# Mutations in a minibinder against a SUMO-like protein of Candida glabrata

The target is a SUMO-like protein encoded on chromosome K of Candida glabrata strain CBS138. The site is an acidic surface, formed mainly by loops and a short helical stretch, with a few hydrophobic side chains among the charges.

Target sequence: MSDTNENNASETPDVKPDLQGQGDAPKSETHINLKVSDGSSEIFFKIKKTTPLRRLMEAFAKRQGKEMDSLRFLYDGLRIQADQTPEDLDMEDNDLIEAHREQIGGAY

Starting minibinder, 90 residues: SEREAERVVREVRKQTSNEKLINLIRQRLVTFYEMRYLYRRLSRSRLRYRYREEIAMYGYYPYRNRIKLYRIFAKHGLDAERILDRYLNQ

Folding the sequences together gives this model.
């Protein structure tokens, strides 16, 4: 697994890491770079603005050896729902998503 | 919190009928007011030094949401001076 590359929403290592080909033009009209952190590690994802964040959340959970349902993801303090997209949340390039352990017996 | 956010949303509805935009603004307003309340409450607590990292986080989220709200307003042609300046600085 090539963790050192820019990760996209699918976590596939075959995506070019290059800051979108121009080196210093990192964001595009269709894609966004997002950082996910659980406080000890950070993973960067490159994802289409129209792709549900479920893919990013699943990829991060898999990397941590956890089920997606065992984590909650916060963006500026808002809990992210898996069907929301970066466009829905008006995310900007290089925004931070925080991953936290889900509370047992909390929300059903 | 929700009551405070709805006052602001009422003003936003005077300038747009875009329900997805209104809902996004509402979510950020609710978060802004809730975290600011927690920040203000805990910063006055006798335990404020023990929980200073948590308090910093509660101050960070309102700061982030304020910035994003101003950007959203500018992006969509909403009047931030009449709405955000009036209600978010209280």
């Amino acid at each position: 697994m090539s963790d050192t590359n820019e990760n996209n929403a699918s976590e596939t290592p075959d995506v070019k890491p290059d800051l979108q080909g121009q080196g210093d033009a990192p964001k595009s009209e269709t894609h966004i770079n997002l950082k996910v952190s659980d406080g000890s590690s950070e993973i960067f994802f490159k994802i289409k603005k129209t792709t549900p964040l479920r893919r990013l959340m699943e990829a991060f959970a898999k990397r941590q050896g956890k089920e997606m349902d065992s984590l909650r993801f916060l963006y500026d303090g808002l809990r992210i729902q898996a069907d929301q997209t970066p466009e829905d949340l008006d995310m900007e390039d290089n925004d931070l998503i925080e991953a936290h352990r889900e509370q047992i017996g909390g929300a059903y | 919190s929700e009551r405070e956010a709805e006052r602001v949303v009422r003003e936003v509805r005077k300038q747009t009928s875009n329900e997805k935009l209104i809902n996004l603004i509402r979510q950020r307003l609710v978060t802004f007011y809730e975290m600011r309340y927690l920040y203000r409450r805990l910063s006055r607590s006798r335990l404020r030094y023990r929980y200073r990292e948590e308090i910093a986080m509660y101050g960070y989220y309102p700061y982030r949401n304020r910035i994003k709200l101003y950007r959203i307003f500018a992006k969509h042609g909403l009047d931030a001076e009449r709405i955000l300046d009036r209600y978010l600085n209280q």

All structures and outcomes here come from a prediction model, and real binding may differ.

Initially, helix 2 of the binder rests Leu24, Gln27 and Thr31 against a target patch formed by Gly77, Leu78 and Leu89. Helix 3 presents Arg64, Lys68, Arg71 and Lys75 to the target's acidic Asp76, Asp90, Glu92 and Asp95. Each candidate mutates the best design so far and is compared with it.

## 1. Arg86Lys

The Arg86Lys variant's engagement with the target likely remains steady, and the mutation is not kept. Neither side chain makes a lasting target contact from this helix 4 position. A salt bridge appears between binder Lys20 and target Asp88, without evident benefit.

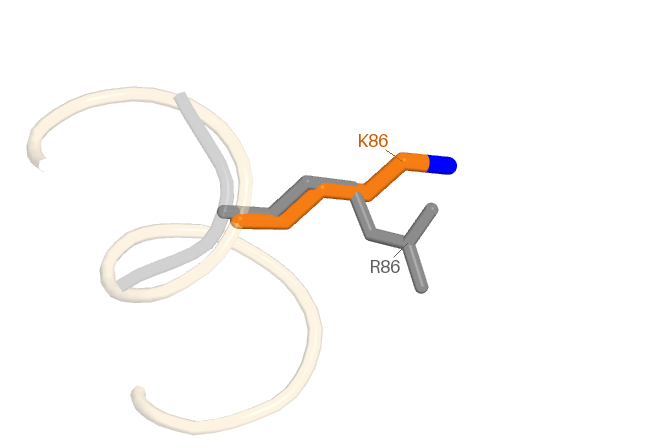
Arg86Lys, with the old binder laid onto the new pose, the old side chain gray and the new orange; target residues, blue in close-ups, are too distant to appear. In every panel, a dashed line is a polar contact in that particular model; the text goes by what most predictions agree on, which may be fewer bonds.

## 2. Leu24Ile/Arg28Met/Asn65Asp

Leu24Ile/Arg28Met/Asn65Asp is a large predicted regression, and the binder cannot be placed reliably. Methionine cannot reproduce binder Arg28's salt bridge to target Asp76, while aspartate puts a negative charge where binder Asn65 bonds to that same residue's backbone. Isoleucine may also fit target Leu89 differently. The three effects cannot be separated.

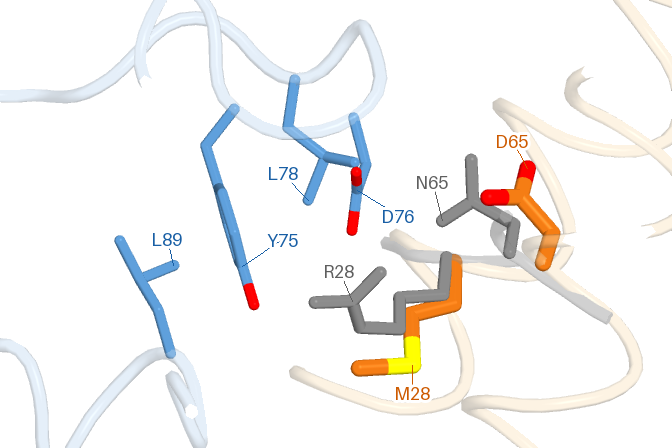
Arg28Met and Asn65Asp laid onto the earlier pose, with target Tyr75, Asp76, Leu78 and Leu89.

## 3. Asn65Lys

The Asn65Lys mutant is expected to bind far less avidly than the best design so far. Asn65, on binder helix 3, hydrogen-bonds to the backbone of target Asp76, and with lysine no dependable pose emerges. A short, well-placed amide apparently matters more here than extra positive charge.

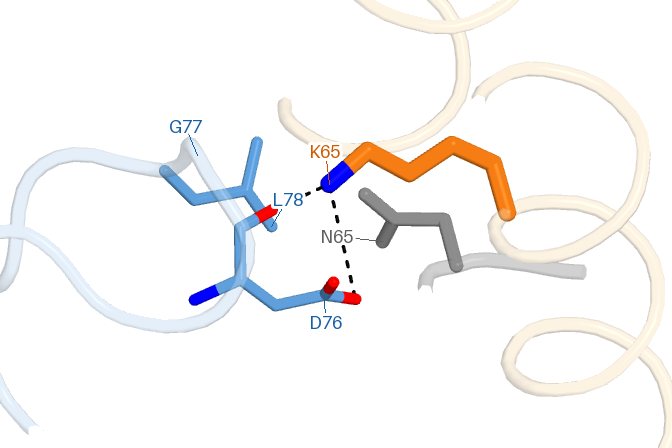
Asn65Lys beside target Asp76, Gly77 and Leu78.

## 4. Lys68Tyr

With Lys68Tyr introduced, predicted affinity falls sharply and the binder's placement becomes uncertain. From binder helix 3, Lys68 hydrogen-bonds to target Tyr75 and pairs with target Glu92 and Asp95. A neutral ring cannot form those salt bridges, which plausibly explains the loss.

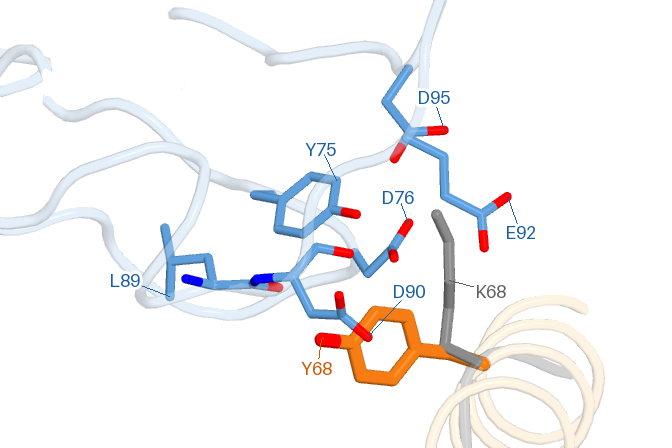
Lys68Tyr laid onto the earlier pose, with target Tyr75, Asp76, Leu89, Asp90, Glu92 and Asp95.

## 5. Tyr61Arg

The Tyr61Arg variant's engagement is predicted to fade. Tyr61, on binder helix 3, lies against target Asp76, Gly77 and Glu98 and hydrogen-bonds to the last. Arginine offers only a salt bridge to Glu98, and binder Lys75 loses its bridge to target Asp90. The new charge pair seems a poor substitute for the ring's packing.

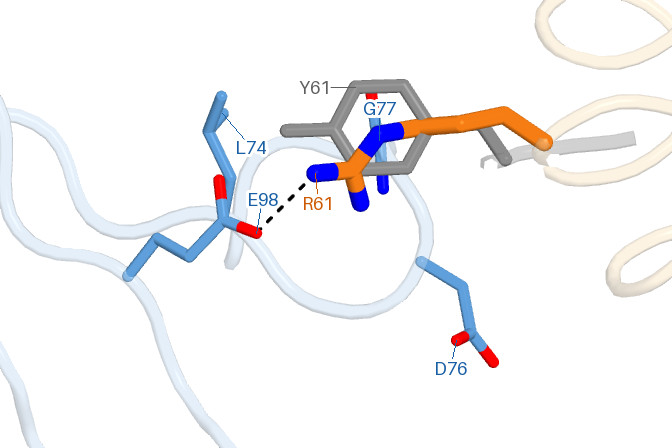
Tyr61Arg with target Leu74, Asp76, Gly77 and Glu98.

## 6. Arg64Asn

Arg64Asn is a modelled step back from the best design so far, leaving no trustworthy pose. Arg64, on binder helix 3, rests on target Asp76 and forms salt bridges with it and target Asp95. Asparagine probably lacks both the reach and the charge to hold these carboxylates.

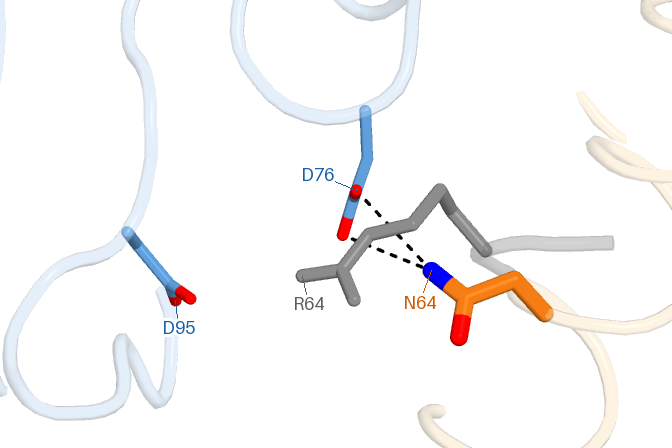
Arg64Asn with target Asp76 and Asp95.

## 7. Met57Arg

The Met57Arg mutant is predicted to bind more avidly and is carried forward. Methionine at this helix 3 position has no stable target contact, and arginine only grazes target Glu98, while binder Arg71 stops packing against target Glu92. These contacts hardly explain the gain, although longer-range attraction to the acidic surface may contribute.

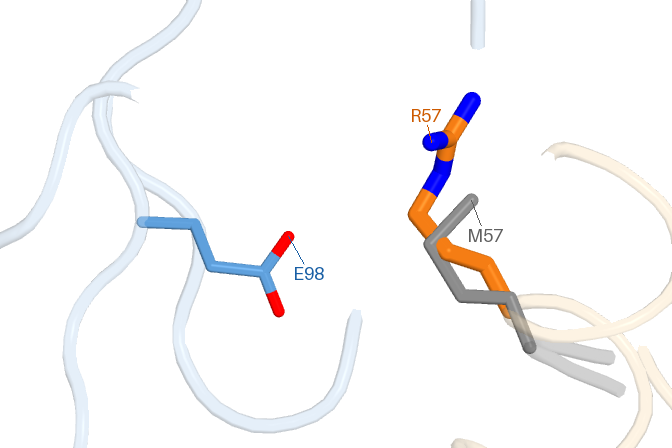
Met57Arg with target Glu98.

## 8. Lys68Leu

With Lys68Leu introduced, computed affinity drops steeply and no reliable complex results. Leucine supplies hydrocarbon bulk but lacks the ammonium group that engages target Tyr75, Glu92 and Asp95. Together with the tyrosine result, this suggests that binder position 68 needs its positive charge.

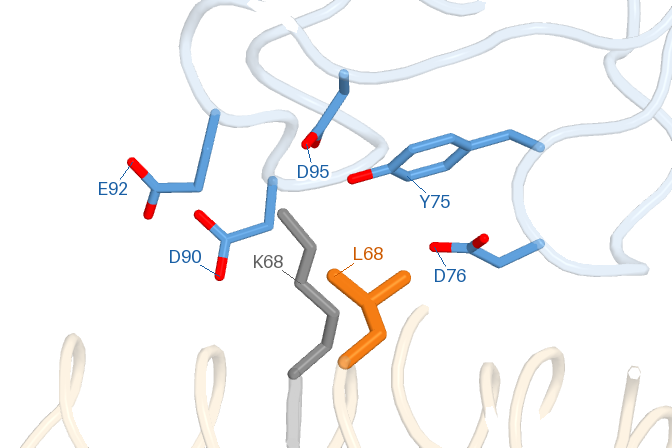
Lys68Leu with target Tyr75, Asp76, Asp90, Glu92 and Asp95.

## 9. Arg28Phe/Tyr49Arg/His76Tyr

Arg28Phe/Tyr49Arg/His76Tyr is a predicted improvement on the best design so far, and all three mutations are kept. On binder helix 2, Phe28 gives up arginine's polar bonds to target Tyr75 and Asp76 and lays its ring against target Tyr75 and Leu78. On binder helix 3, Tyr76 gains a hydrogen bond to target Asp90, while position 49 remains without a steady contact.

Binder Gln27 also gains a hydrogen bond to target Gln84, although binder Arg64 and Lys68 lose salt bridges to target Asp95 and Glu92, respectively. Better cover of the hydrophobic patch may help, but no single mutation can be credited.

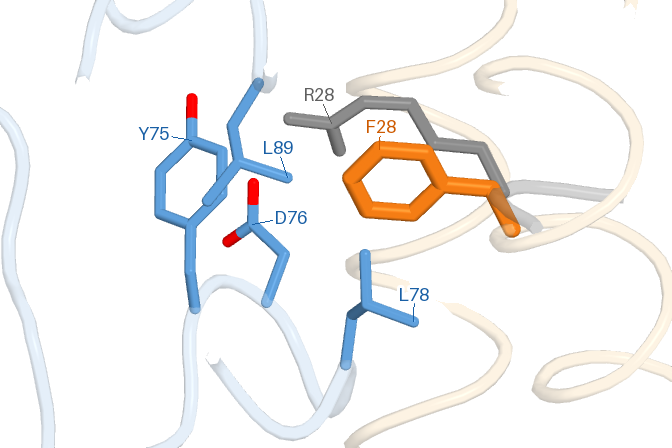
Arg28Phe with target Tyr75, Asp76, Leu78 and Leu89.

## 10. Leu24Gly

The Leu24Gly variant's engagement is expected to fade severely, and its position on the target is unresolved. Glycine removes the side chain that meets target Leu89 and may also destabilize binder helix 2, which carries several other contacts.

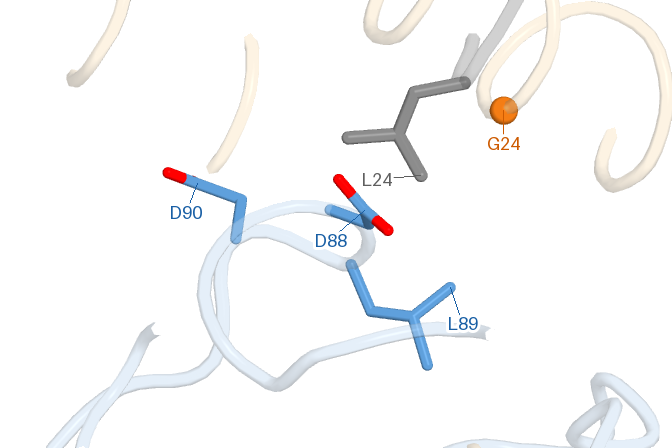
Leu24Gly laid onto the earlier pose, with target Asp88, Leu89 and Asp90.

## 11. Pro62Ala

The Pro62Ala mutant is predicted to bind far more avidly and becomes the best design so far. Neither residue has a steady target contact, but the pose shifts. Binder Leu24 moves from target Leu89 to Asp88, binder Phe28 exchanges target Tyr75 for Leu89, and binder Gln27 gains a hydrogen bond to the backbone of target Arg79.

Proline interrupts helical hydrogen bonding, so alanine may make binder helix 3 more regular around Tyr61, Arg64 and Asn65, improving the fit indirectly.

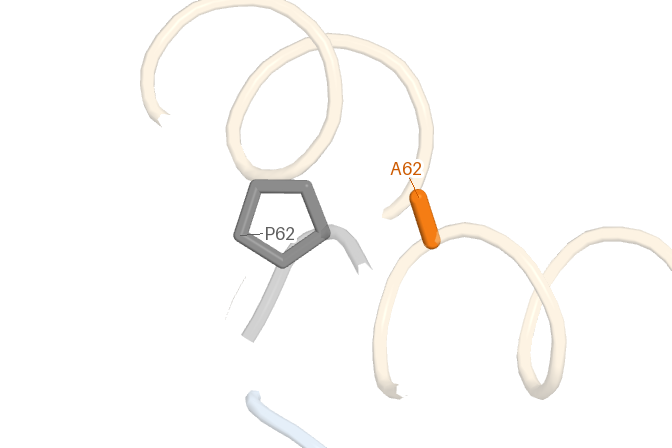
Pro62Ala, with no target residue near enough to be drawn.

## 12. Gln27Thr/Tyr61Arg/Asn65Gln

With Gln27Thr/Tyr61Arg/Asn65Gln introduced, modelled affinity falls greatly and the pose moves. Binder Thr27 still touches target Leu78 but lacks the hydrogen bonds to target Arg79 and Gln84. Binder Arg61 finds new backbone partners yet approaches the like-charged target Arg72, and binder Gln65 bonds to the backbone of target Gly77 instead of Asp76. Any of these changes could contribute.

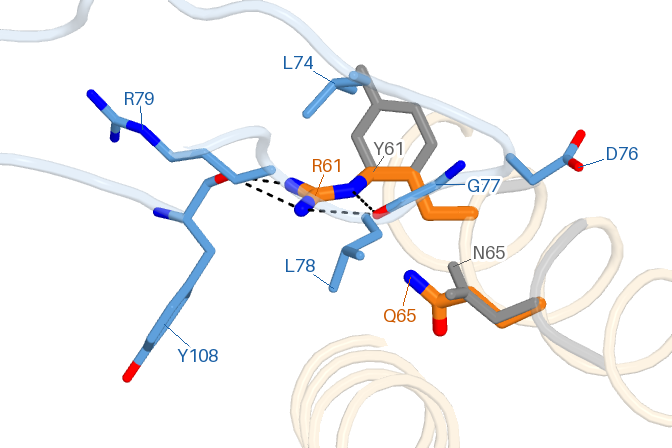
Tyr61Arg and Asn65Gln, with the old binder laid onto the new pose, beside target Leu74, Asp76, Gly77, Leu78, Arg79 and Tyr108.

## 13. Phe28His/Arg64Asn/Lys68Ile

The Phe28His/Arg64Asn/Lys68Ile variant's predicted engagement weakens drastically. The binder adopts a different pose in which none of the new residues holds a target contact. Ring packing against target Leu78 and Leu89 disappears along with these positions' salt bridges to target Asp76, Asp90, Glu92 and Asp95, so each mutation's share is unknown.

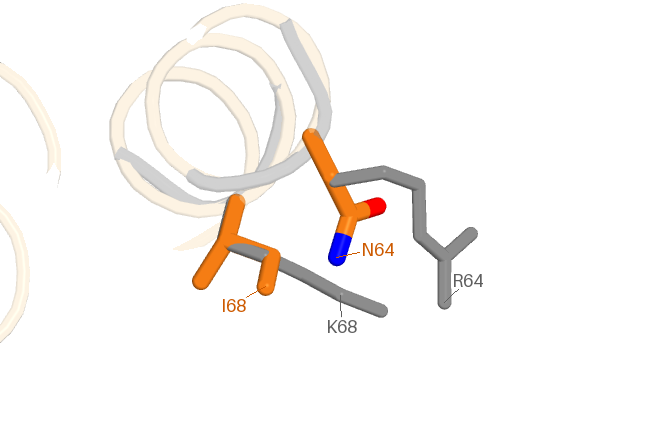
Lys68Ile and Arg64Asn, with the old binder laid onto the new pose and no target residue close enough to show.

## 14. Leu24Phe/Tyr61Met/Lys75Met

Leu24Phe/Tyr61Met/Lys75Met is a major computed regression, with no credible placement of the binder. Methionine cannot replace binder Tyr61's ring or its hydroxyl bond to target Glu98. Phenylalanine adds bulk where binder Leu24 meets target Asp88, while the replaced binder Lys75 only brushes target Glu87. Losing the tyrosine is a plausible cause, but it is not isolated here.

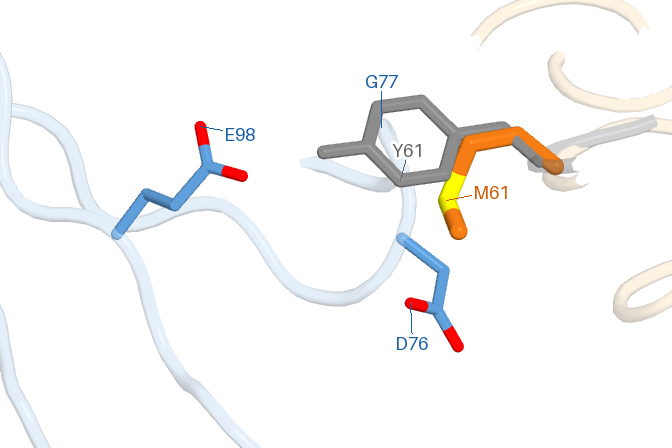
Tyr61Met laid onto the earlier pose, with target Asp76, Gly77 and Glu98.

## 15. Phe28Tyr

The Phe28Tyr mutant is expected to bind less avidly than the best design so far. The ring packs against target Tyr75 and Leu78, and contact with target Leu89 becomes a backbone hydrogen bond. Meanwhile, binder Gln27 and Arg64 lose their hydrogen bonds to target Arg79 and Tyr75, respectively. Accommodating the hydroxyl appears to cost more than it returns.

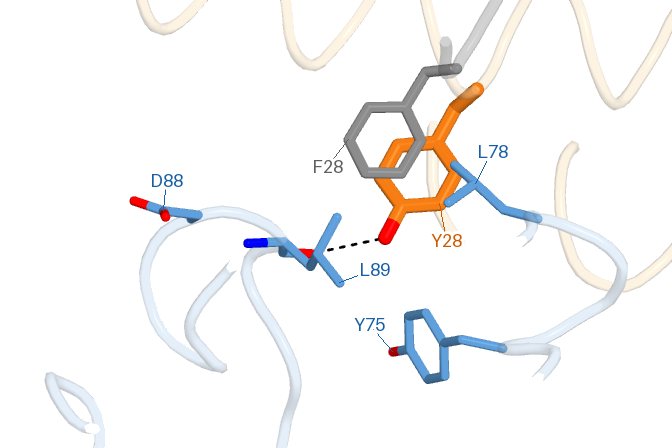
Phe28Tyr with target Tyr75, Leu78, Asp88 and Leu89.

## 16. Phe28Val

With Phe28Val introduced, predicted affinity falls. Valine scarcely reaches target Leu78 and loses target Leu89, suggesting that it is too small to span them. The shifted pose lets binder Arg57 pair with target Glu98 but sacrifices the same hydrogen bonds as Phe28Tyr.

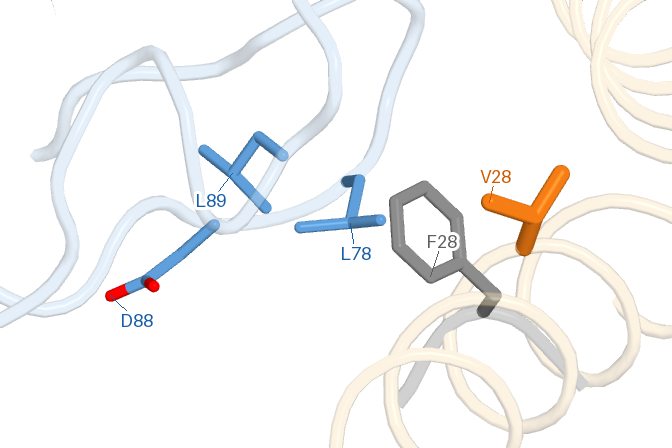
Phe28Val with target Leu78, Asp88 and Leu89.

## 17. Gln27His

The Gln27His variant's engagement is predicted to fade sharply. Histidine preserves helix 2's contact with target Leu78 but makes neither hydrogen bond to target Gln84 or the Arg79 backbone. Threonine loses the same bonds in candidate 12, suggesting that glutamine's reach and amide geometry matter beyond packing.

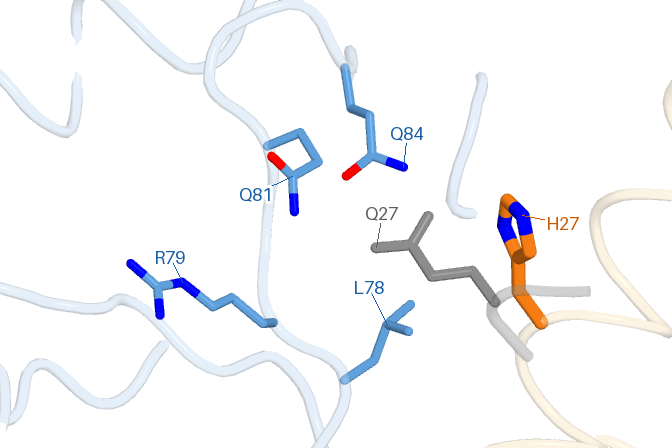
Gln27His with target Leu78, Arg79, Gln81 and Gln84.

## 18. Leu24Arg

Leu24Arg is a predicted regression from the best design so far. Arginine stays against target Asp88 and adds a salt bridge to it, while binder Met35 gains contact with target Gly77. The contacts do not explain the decline.

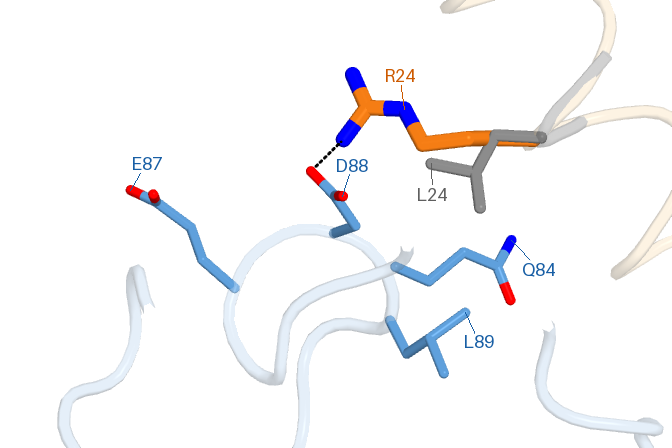
Leu24Arg with target Gln84, Glu87, Asp88 and Leu89.

## The final design and what the predictions favor

The best design overall is candidate 11, which carries Arg28Phe/Tyr49Arg/Met57Arg/Pro62Ala/His76Tyr. It is predicted to bind far better than the start, with a confidently modelled interface.

Final sequence: SEREAERVVREVRKQTSNEKLINLIRQFLVTFYEMRYLYRRLSRSRLRRRYREEIARYGYYAYRNRIKLYRIFAKYGLDAERILDRYLNQ

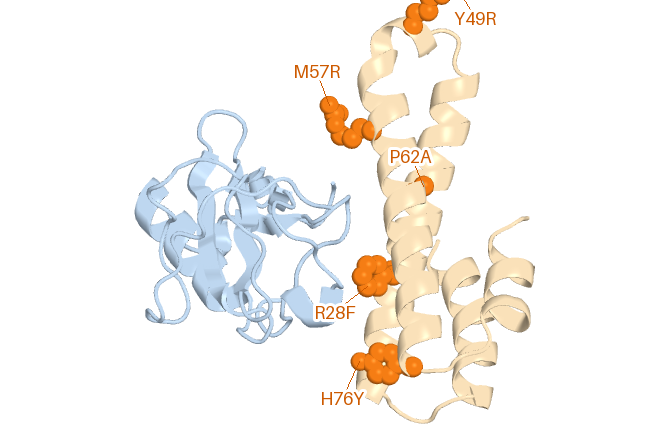
The whole final complex, with the target pale blue, the binder pale orange and side chains that differ from the start as orange spheres.

On binder helix 2, the predictions favor Phe28 spanning target Leu78 and Leu89, in preference to valine or tyrosine. They also favor Gln27, whose amide bonds to target Gln84 and the Arg79 backbone, and leucine over glycine or arginine at position 24. Binder Thr31, never varied, covers target Gly77 and Leu78.

On binder helix 3, they favor long, positive side chains at Arg64 and Lys68, which join Arg71 in engaging target Asp76, Asp90, Glu92 and Asp95. The target loop around Asp76 is best met by the ring of binder Tyr61 and the short amide of binder Asn65. Beside these contacts, the binder fares better with arginine at 57 and alanine in place of proline at 62.

The changes to avoid are neutralizing binder positions 64 or 68, shrinking the hydrophobic contacts, and replacing the amides at 27 or 65. Although the site is acidic, the predictions also disfavor added positive charge at binder positions 24, 61 and 65, where neutral side chains already fit.